Mutations in a minibinder against snaclec GPIB-binding protein subunit beta

The target was snaclec GPIB-binding protein subunit beta from Bothrops jararaca.

Target sequence: DCPSDWSPYGGHCYKLFKQRMNWADAENLCAQQRKESHLVSFHSSEEVDFLVLLTFPILGPDLYWTGLSNIWNGCSFEWSDGTKVNYNAWASESECVASKTTDNQWWSFPCTRLQYFVCEFQA

Starting binder sequence: VSSEDDLSEFFSDRVVRAVDLVAERLRERGVELADEDASPAVQRRGLGAFLERFGLSRSADEAAELYRRYGVEEAFAEVVVEVLREVQQ

Structure prediction before any mutation:
Amino acid sequence: DCPSDWSPYGGHCYKLFKQRMNWADAENLCAQQRKESHLVSFHSSEEVDFLVLLTFPILGPDLYWTGLSNIWNGCSFEWSDGTKVNYNAWASESECVASKTTDNQWWSFPCTRLQYFVCEFQA
Amino acid sequence: VSSEDDLSEFFSDRVVRAVDLVAERLRERGVELADEDASPAVQRRGLGAFLERFGLSRSADEAAELYRRYGVEEAFAEVVVEVLREVQQ
């Protein structure tokens, strides 16, 4: 059973938020809804189709944040000699992934970009 | 106008006609999608993609059931199903 303002699919509950936020703020807002809620994750083409049906009739052609990112806060690299990484020269900033409401394609953007988003939790 | 003619490069005549009908009906009923920054051409292409994949690929009754099952926004769904019934006569 999902809350009345959340949409059920595949044993999970989903909600589109019509607020644009950066990725981190969007993820935090999902967690504020419920402890186990996160930005949406995709594991099948059927789930992606459901999300198009959830989002396009409201947003039209647009993008929404997913839970996919390459943010390094929870990951660390180490040199093979055991020394800590205290200098970096990454060619690009952290990337976060949004899904397009029309075609199921994923696009990566700086995580600071403001986007609509979809939260998910397991019912 | 000229950008609308380009829609036929992406979609069949059936889809283009359905796009025009749905867009008109949404306007008549005051149904507004949230994407206020999208150009009319982008809006039409997005609607075409939606109608091709989730509308004209099935009967109007099947589309209505799909939309109801997955909670498609009601005003939008009603317009689409109405148009599907008309174009599939």

All structures and outcomes described here were predicted by computation, and none was checked by experiment.

The first variant combined p.Phe54His, p.Tyr70Ala and p.Phe76Glu, and was expected to be a much weaker binder than the starting design. Originally, binder Phe54 lay against target Asp49, Val52 and Leu53, binder Tyr70 against target Tyr9, Phe50 and Leu53, and binder Phe76 against target Phe56 and Pro57. The variant could not be placed reliably, probably because so much nonpolar surface had gone at once.

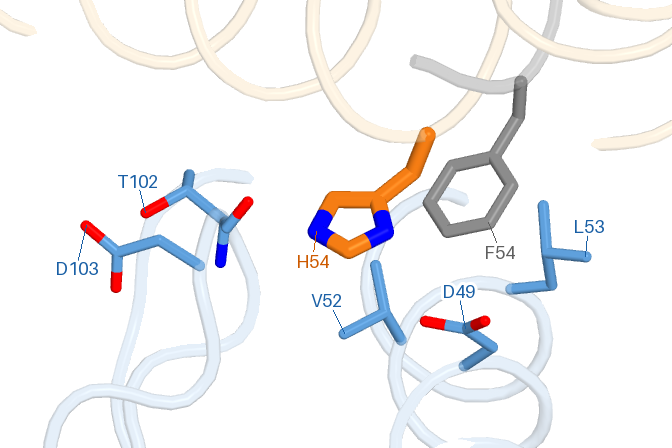
The p.Phe54His site near target Asp49, Val52 and Leu53, with the old side chain gray, the new one orange and target residues blue. Dashes in these pictures mark polar contacts in a single prediction; the text follows the consensus of the predictions, so the two can differ.

With p.Ala34Leu and p.Asp35Ser, the design was expected to be a stronger binder, and it became the running best. In this binder loop, Leu34 kept the backbone hydrogen bond to target Ile58 and extended the packing to Lys18 and Tyr116. Binder Ser35 kept its backbone bond to target Leu59, added a bond to the Pro61 backbone and removed a negative charge beside Asp62. Better packing, less repulsion or both may have helped.

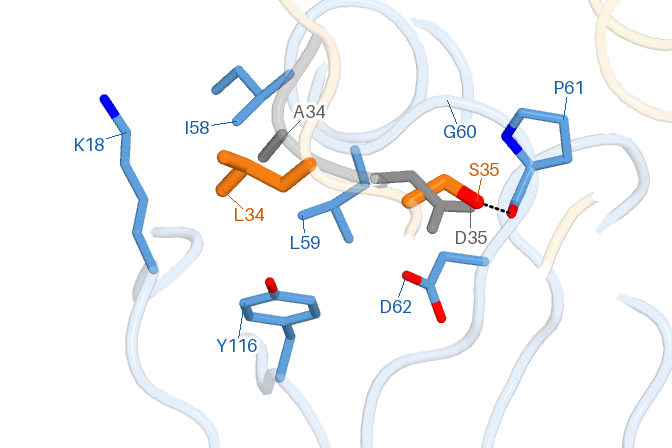
The p.Ala34Leu and p.Asp35Ser sites with target Lys18, Ile58 to Asp62, and Tyr116.

Adding p.Leu33Phe, p.Leu34Trp and p.Tyr70Ala left expected binding about the same, and the mutations were dropped. Binder residue 33 moved from target Ile58 and Gly60 to Pro57, while binder Trp34 gave up target Lys18 and Tyr116 and lay on Phe56, Leu59 and Gly60. Binder Ala70 no longer reached target Tyr9. Gains and losses may have cancelled.

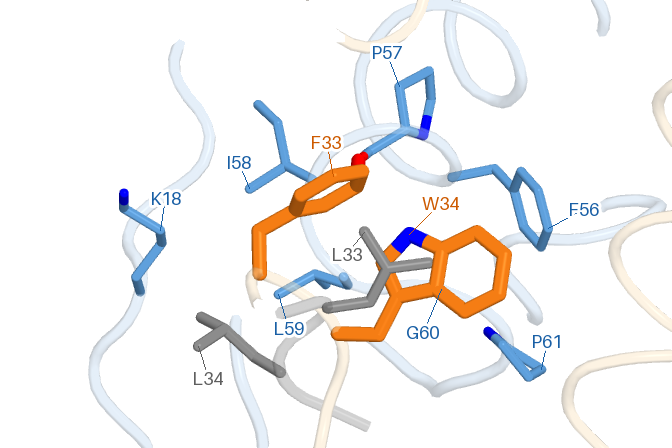
The p.Leu34Trp and p.Leu33Phe sites with target Lys18 and Phe56 to Pro61.

On its own, p.Leu33Trp was expected to make a stronger binder, and it was carried forward. The leucine had touched target Ile58 and Gly60, whereas the tryptophan spread across Phe56, Leu59, Gly60 and Pro61. A broad, flat ring plausibly suited this stretch, where glycine leaves the backbone accessible and its neighbours offer nonpolar surface.

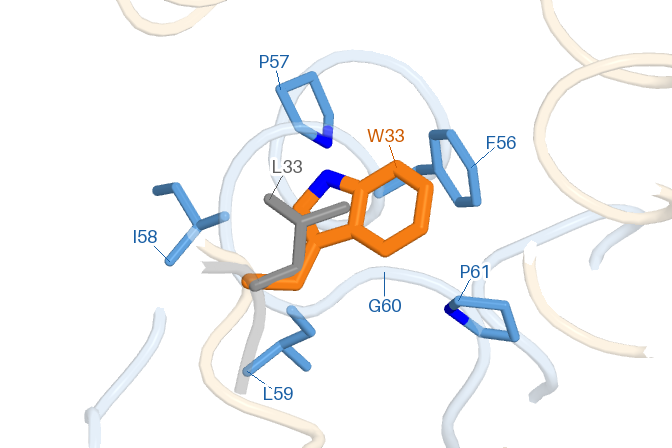
The p.Leu33Trp site beside target Phe56 to Pro61.

The pair p.Gly46Ala and p.Leu56Met was expected to bind about as well as the running best and was not kept. The new methyl of binder Ala46 rested on target Phe56 and Pro61, but binder Leu47 lost its contact with that phenylalanine, perhaps an even trade. Binder position 56 made no lasting contact with either side chain.

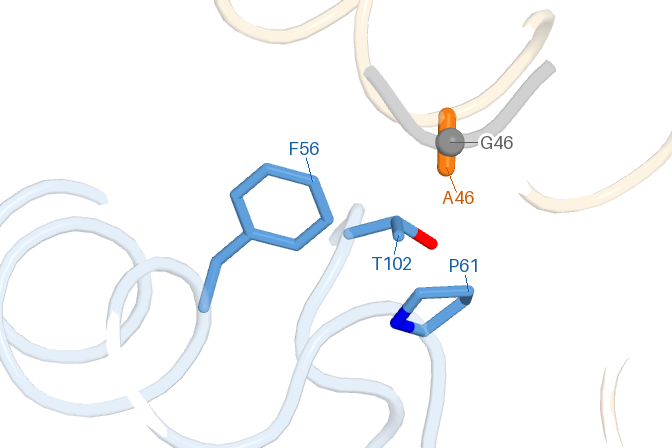
The p.Gly46Ala site with target Phe56, Pro61 and Thr102.

For p.Glu32Lys with p.Phe54Tyr, expected binding was essentially unchanged, so the running best stood. Binder residue 32 only grazed target Ile58, whatever its charge. Binder Tyr54 preserved the packing against target Asp49, Val52 and Leu53 and added a hydrogen bond to Asp49. Such a bond may gain little when it replaces bonds to water.

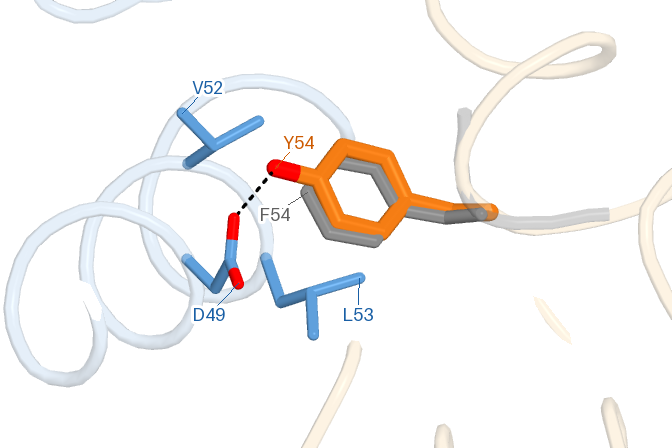
The p.Phe54Tyr site with target Asp49, Val52 and Leu53.

A variant carrying p.Leu34Ala, p.Tyr70Ala and p.Glu74Arg was expected to be a weaker binder and was set aside. Binder Ala34 lost the packing against target Lys18 and Tyr116 and the backbone bond to Ile58, and its loop neighbours Trp33 and Ser35 also shed contacts. Binder Ala70 lost target Tyr9, while binder position 74 stayed out of the interface. The loosened loop seemed the likeliest cause, though it was not isolated.

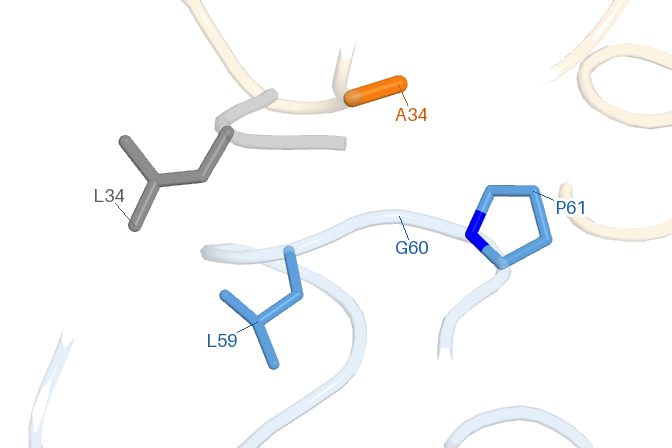
The p.Leu34Ala site near target Leu59, Gly60 and Pro61, with the old binder overlaid on the new pose.

The single mutation p.Ala23Val was expected to give neither a stronger nor a weaker binder and was not retained. This position in the binder's first helix had no consistent contact with the target before or after, so the extra bulk presumably had nothing there to engage.

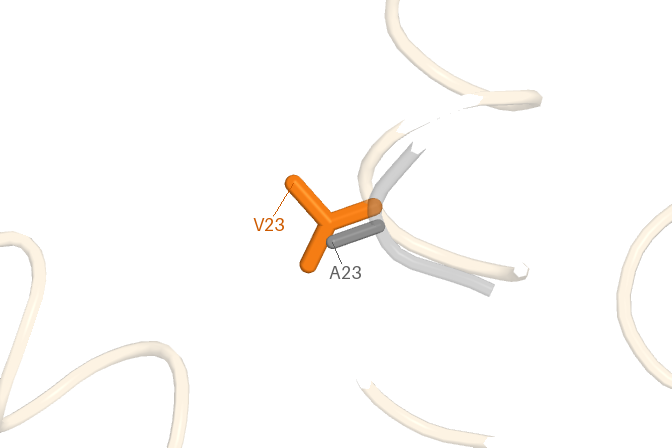
The p.Ala23Val site, with no target residue near enough to be drawn.

Together, p.Leu34Met and p.Val42Leu were expected to yield a weaker binder, leaving the running best in place. Binder residue 42 touched target Pro61 either way. Binder Met34, however, merely brushed target Leu59 and Gly60, without leucine's hold on Lys18, Ile58 and Tyr116. A flexible, unbranched chain may have seated less well, or the larger residue 42 may have displaced the loop.

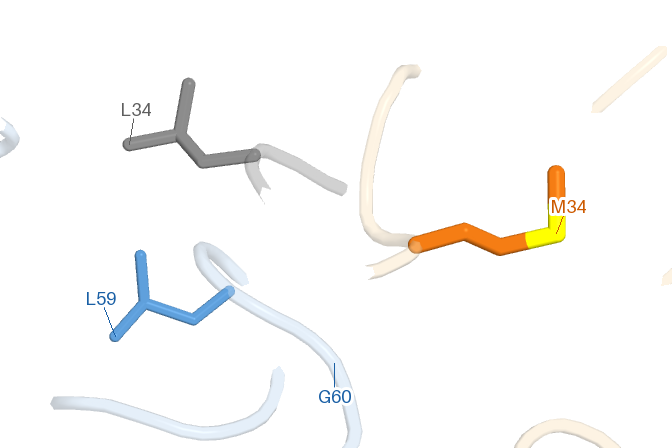
The p.Leu34Met site near target Leu59 and Gly60, with the old binder overlaid on the new pose.

Combining p.Leu34Phe with p.Val72Leu gave what was expected to be a much weaker binder, and neither was kept. Binder Leu72 met target Leu53 and Pro57 just as valine had. Binder Phe34 only skimmed target Leu59 and Gly60, and binder Trp33 exchanged its packing against target Leu59 for a backbone bond to Gly60. The loop had apparently shifted, but either mutation could have moved it.

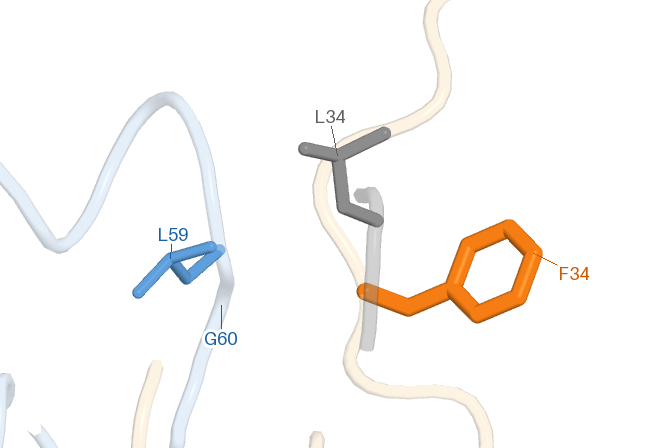
The p.Leu34Phe site near target Leu59 and Gly60, with the old binder overlaid on the new pose.

The variant with p.Trp33Leu, p.Phe54Ile and p.Glu73Phe was expected to be a far weaker binder and was discarded. Binder Leu33 retained only target Gly60 from the tryptophan's footprint, and binder Leu34 lost target Tyr116. Binder Ile54 kept the same partners, and binder Phe73 added target Pro57 to Ile58. Removing the tryptophan probably contributed, given its earlier benefit, although the other mutations could have added to the loss.

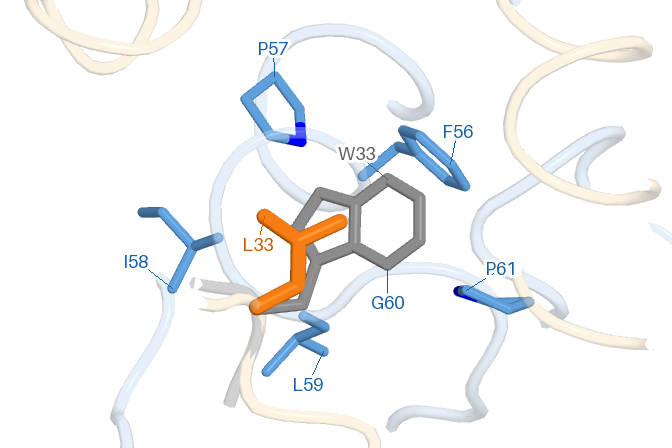
The p.Trp33Leu site beside target Phe56 to Pro61.

With p.Ser35Phe and p.Phe76Met, a much weaker binder was expected, and the running best held. Binder Ser35 had hydrogen bonded to target Leu59, Pro61 and Asp62; phenylalanine made none of those bonds and simply lay on Gly60. Binder Leu34 also lost target Lys18 and Ile58, suggesting that the ring had pried the loop away. Separately, binder Met76 kept target Pro57 but lost Phe56.

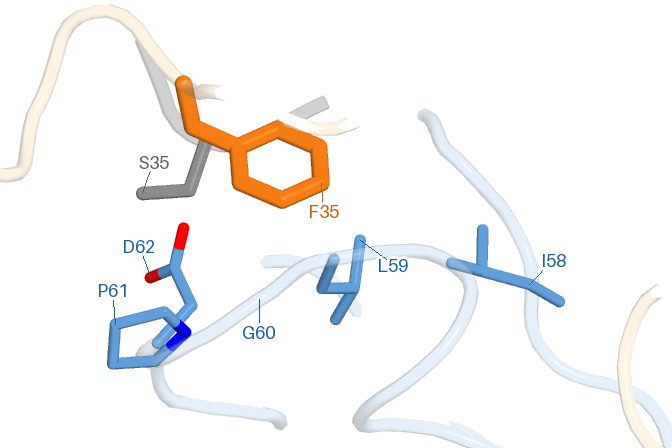
The p.Ser35Phe site beside target Ile58 to Asp62.

Introducing p.Leu26Met, p.Val42Glu and p.Tyr70Met was expected to produce a stronger binder, and all three entered the running best. Binder Met26 stayed clear of the target, Glu42 made less contact with target Pro61 than valine had, and binder Met70 kept target Tyr9, Phe50 and Leu53. Elsewhere, binder Trp33 gained a hydrogen bond to the backbone of target Phe56, while binder Asp37 approached the like charge of target Asp62. These mixed changes did not clearly explain the gain.

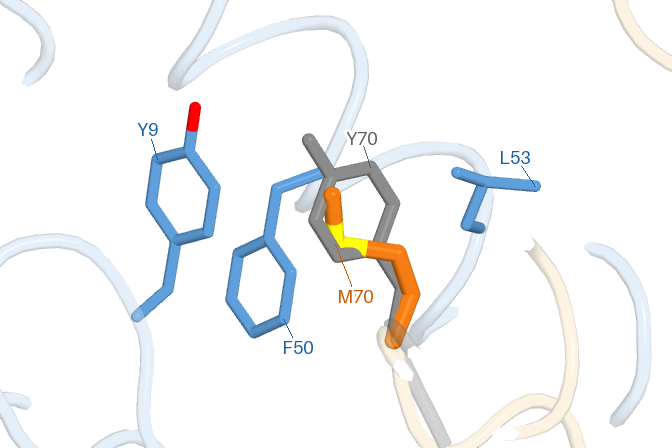
The p.Tyr70Met site with target Tyr9, Phe50 and Leu53.

Against that design, p.Leu34Tyr with p.Phe50Ile was expected to be a much weaker binder and was rejected. Binder Tyr34 left the leucine's site and only grazed target Asp62, and binder Ser35 lost its backbone bond to target Leu59. Binder Phe50 had covered target Leu53, Phe56 and Pro57, whereas isoleucine met Phe56 and Thr102. Both the loop and the second helix were disturbed, so the blame could not be divided.

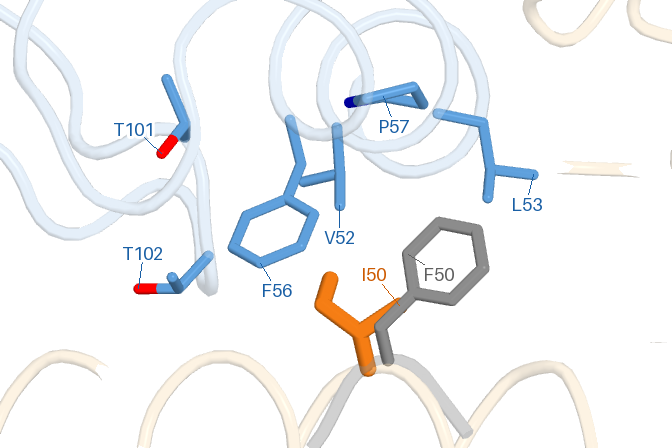
The p.Phe50Ile site with target Leu53, Phe56, Pro57 and Thr102.

Tried alone, p.Leu34Phe was expected to bind about equally well, and leucine stayed. The ring kept the packing against target Lys18, Leu59 and Tyr116 and the backbone bond to Ile58, which it now also lay against. The site could therefore accommodate phenylalanine, suggesting that the earlier loss involved p.Val72Leu or the different background.

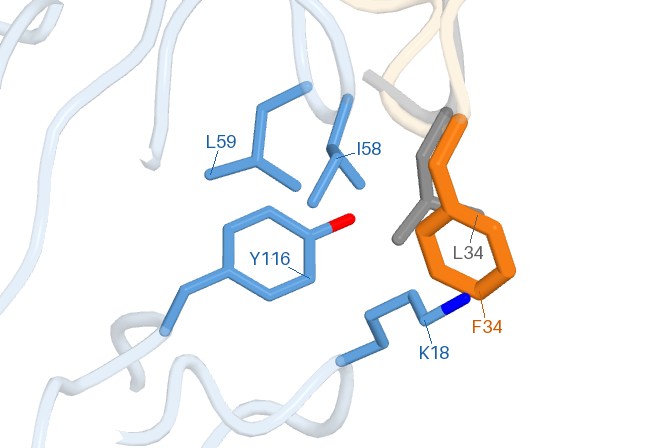
The p.Leu34Phe site with target Lys18, Ile58, Leu59 and Tyr116.

The double mutation p.Phe50Lys and p.Phe54Val was expected to make a far weaker binder and was not adopted. These binder rings, a helical turn apart, had together covered target Asp49, Val52, Leu53, Phe56 and Pro57. With a charged chain and a short one in their place, no dependable binding arrangement emerged, consistent with the loss of a central hydrophobic contact.

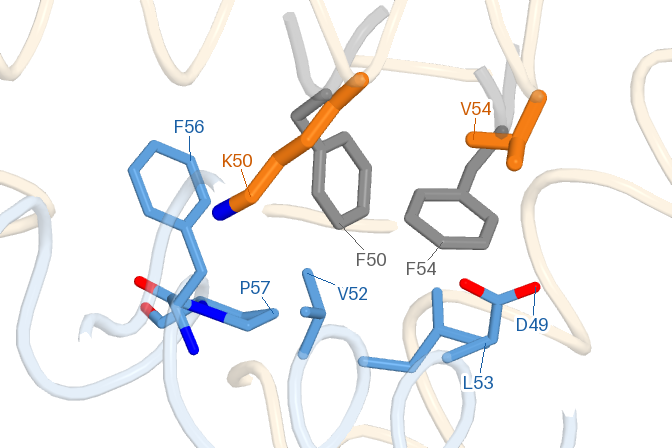
The p.Phe50Lys and p.Phe54Val sites near target Asp49, Val52, Leu53, Phe56 and Pro57, with the variant overlaid on the earlier pose.

When p.Leu34Phe, p.Leu47Ala and p.Phe54Asn came together, the result was expected to be a much weaker binder and was dropped. Binder Ala47 scarcely reached target Phe56, and binder Asn54 kept only target Leu53. In the binder loop, Phe34 had no stable contact and Trp33 lost target Leu59 and Pro61. Since p.Leu34Phe alone had been tolerated, the smaller helix residues were the likelier cause, separately or in combination.

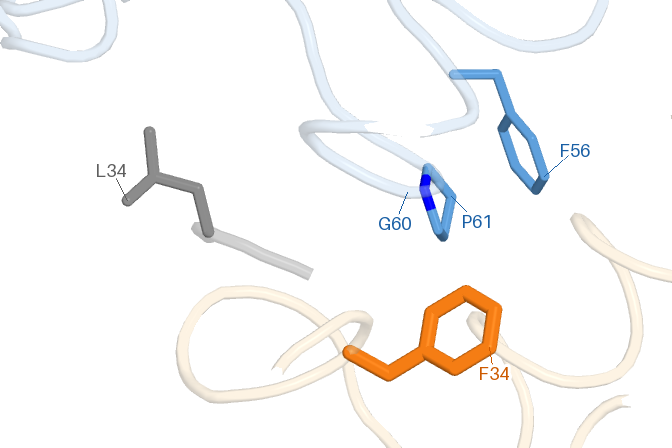
The p.Leu34Phe site near target Phe56, Gly60 and Pro61, with the old binder overlaid on the new pose.

The mutations p.Ala49Asn and p.Phe54Leu were expected to give a weaker binder and were not carried forward. Binder residue 49 remained at the fringe, near target Thr102. Binder Leu54 kept the ring's partners, but surrounding contacts shifted: despite some gains, binder Phe50, Met70 and Val72 lost target Pro57, Tyr9 and Leu53, respectively. Leucine may have seated the helix less well than a flat ring.

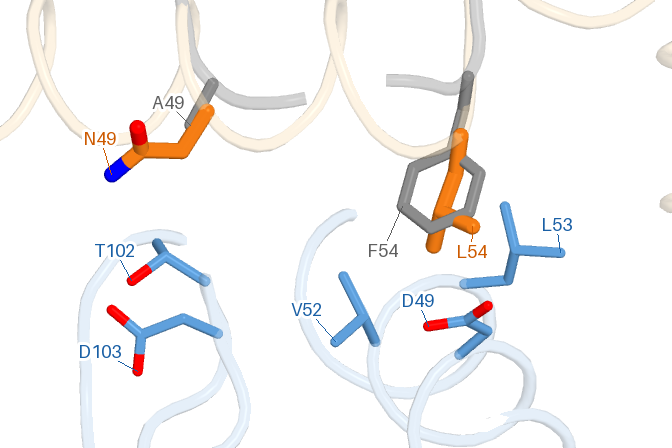
The p.Phe54Leu and p.Ala49Asn sites with target Asp49, Val52, Leu53 and Thr102.

With p.Leu34Ile and p.Asp37Lys, a comparable binder was expected, and the running best remained. Binder Ile34 preserved leucine's contacts with target Lys18, Ile58, Leu59 and Tyr116. Binder Lys37 lost the salt bridge to target Arg20 and sat near both that positive charge and Arg113, but relief of the repulsion from target Asp62 may have compensated.

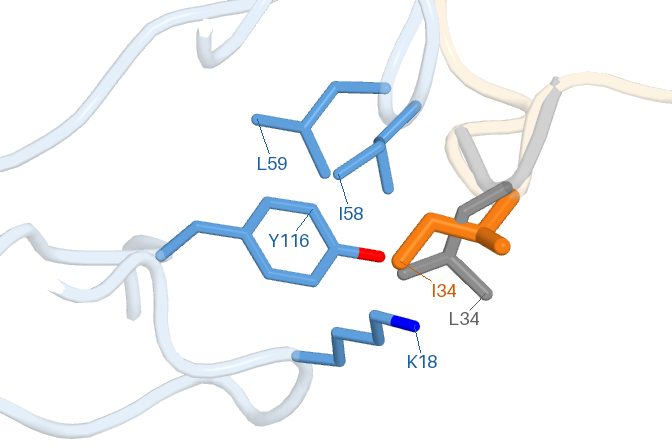
The p.Leu34Ile site with target Lys18, Ile58, Leu59 and Tyr116.

The best design overall carried p.Leu26Met, p.Leu33Trp, p.Ala34Leu, p.Asp35Ser, p.Val42Glu and p.Tyr70Met. It was expected to be a much stronger binder than the starting design, and its interface was predicted with confidence.

Final binder sequence: VSSEDDLSEFFSDRVVRAVDLVAERMRERGVEWLSEDASPAEQRRGLGAFLERFGLSRSADEAAELYRRMGVEEAFAEVVVEVLREVQQ

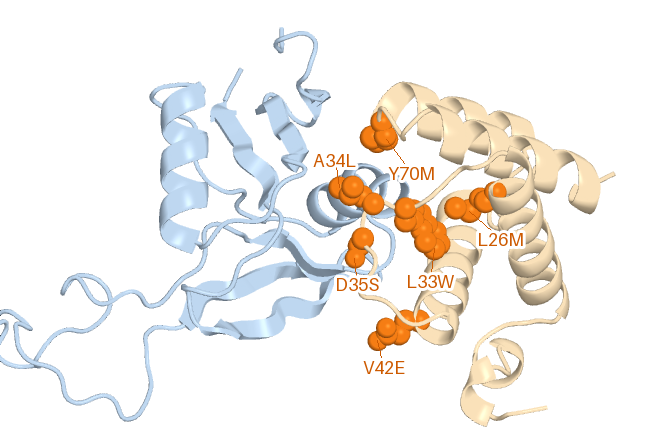
The whole final complex, with the target pale blue, the binder pale orange and side chains that differ from the start as orange spheres.

The predictions favored a binder loop fitted closely along target Ile58 to Asp62 and secured by backbone hydrogen bonds. On the binder, that meant tryptophan at 33, a substantial hydrophobic residue at 34 (leucine, with phenylalanine or isoleucine tolerated) reaching target Lys18 and Tyr116, and a small, neutral hydrogen-bonding residue such as serine at 35.

They also favored a hydrophobic face over target Val52, Leu53, Phe56 and Pro57. Binder Phe50, Phe54 and Phe76 supplied the rings, with tyrosine tolerated at 54, supported by Leu47, Leu66, Tyr67, Met70 and Val72, while binder Arg53 paired with target Asp49. Although the evidence came mostly from combined mutations, the predictions argued against replacing those rings with aliphatic or strongly polar side chains, shrinking binder residue 33, using alanine or methionine at 34, or crowding position 35.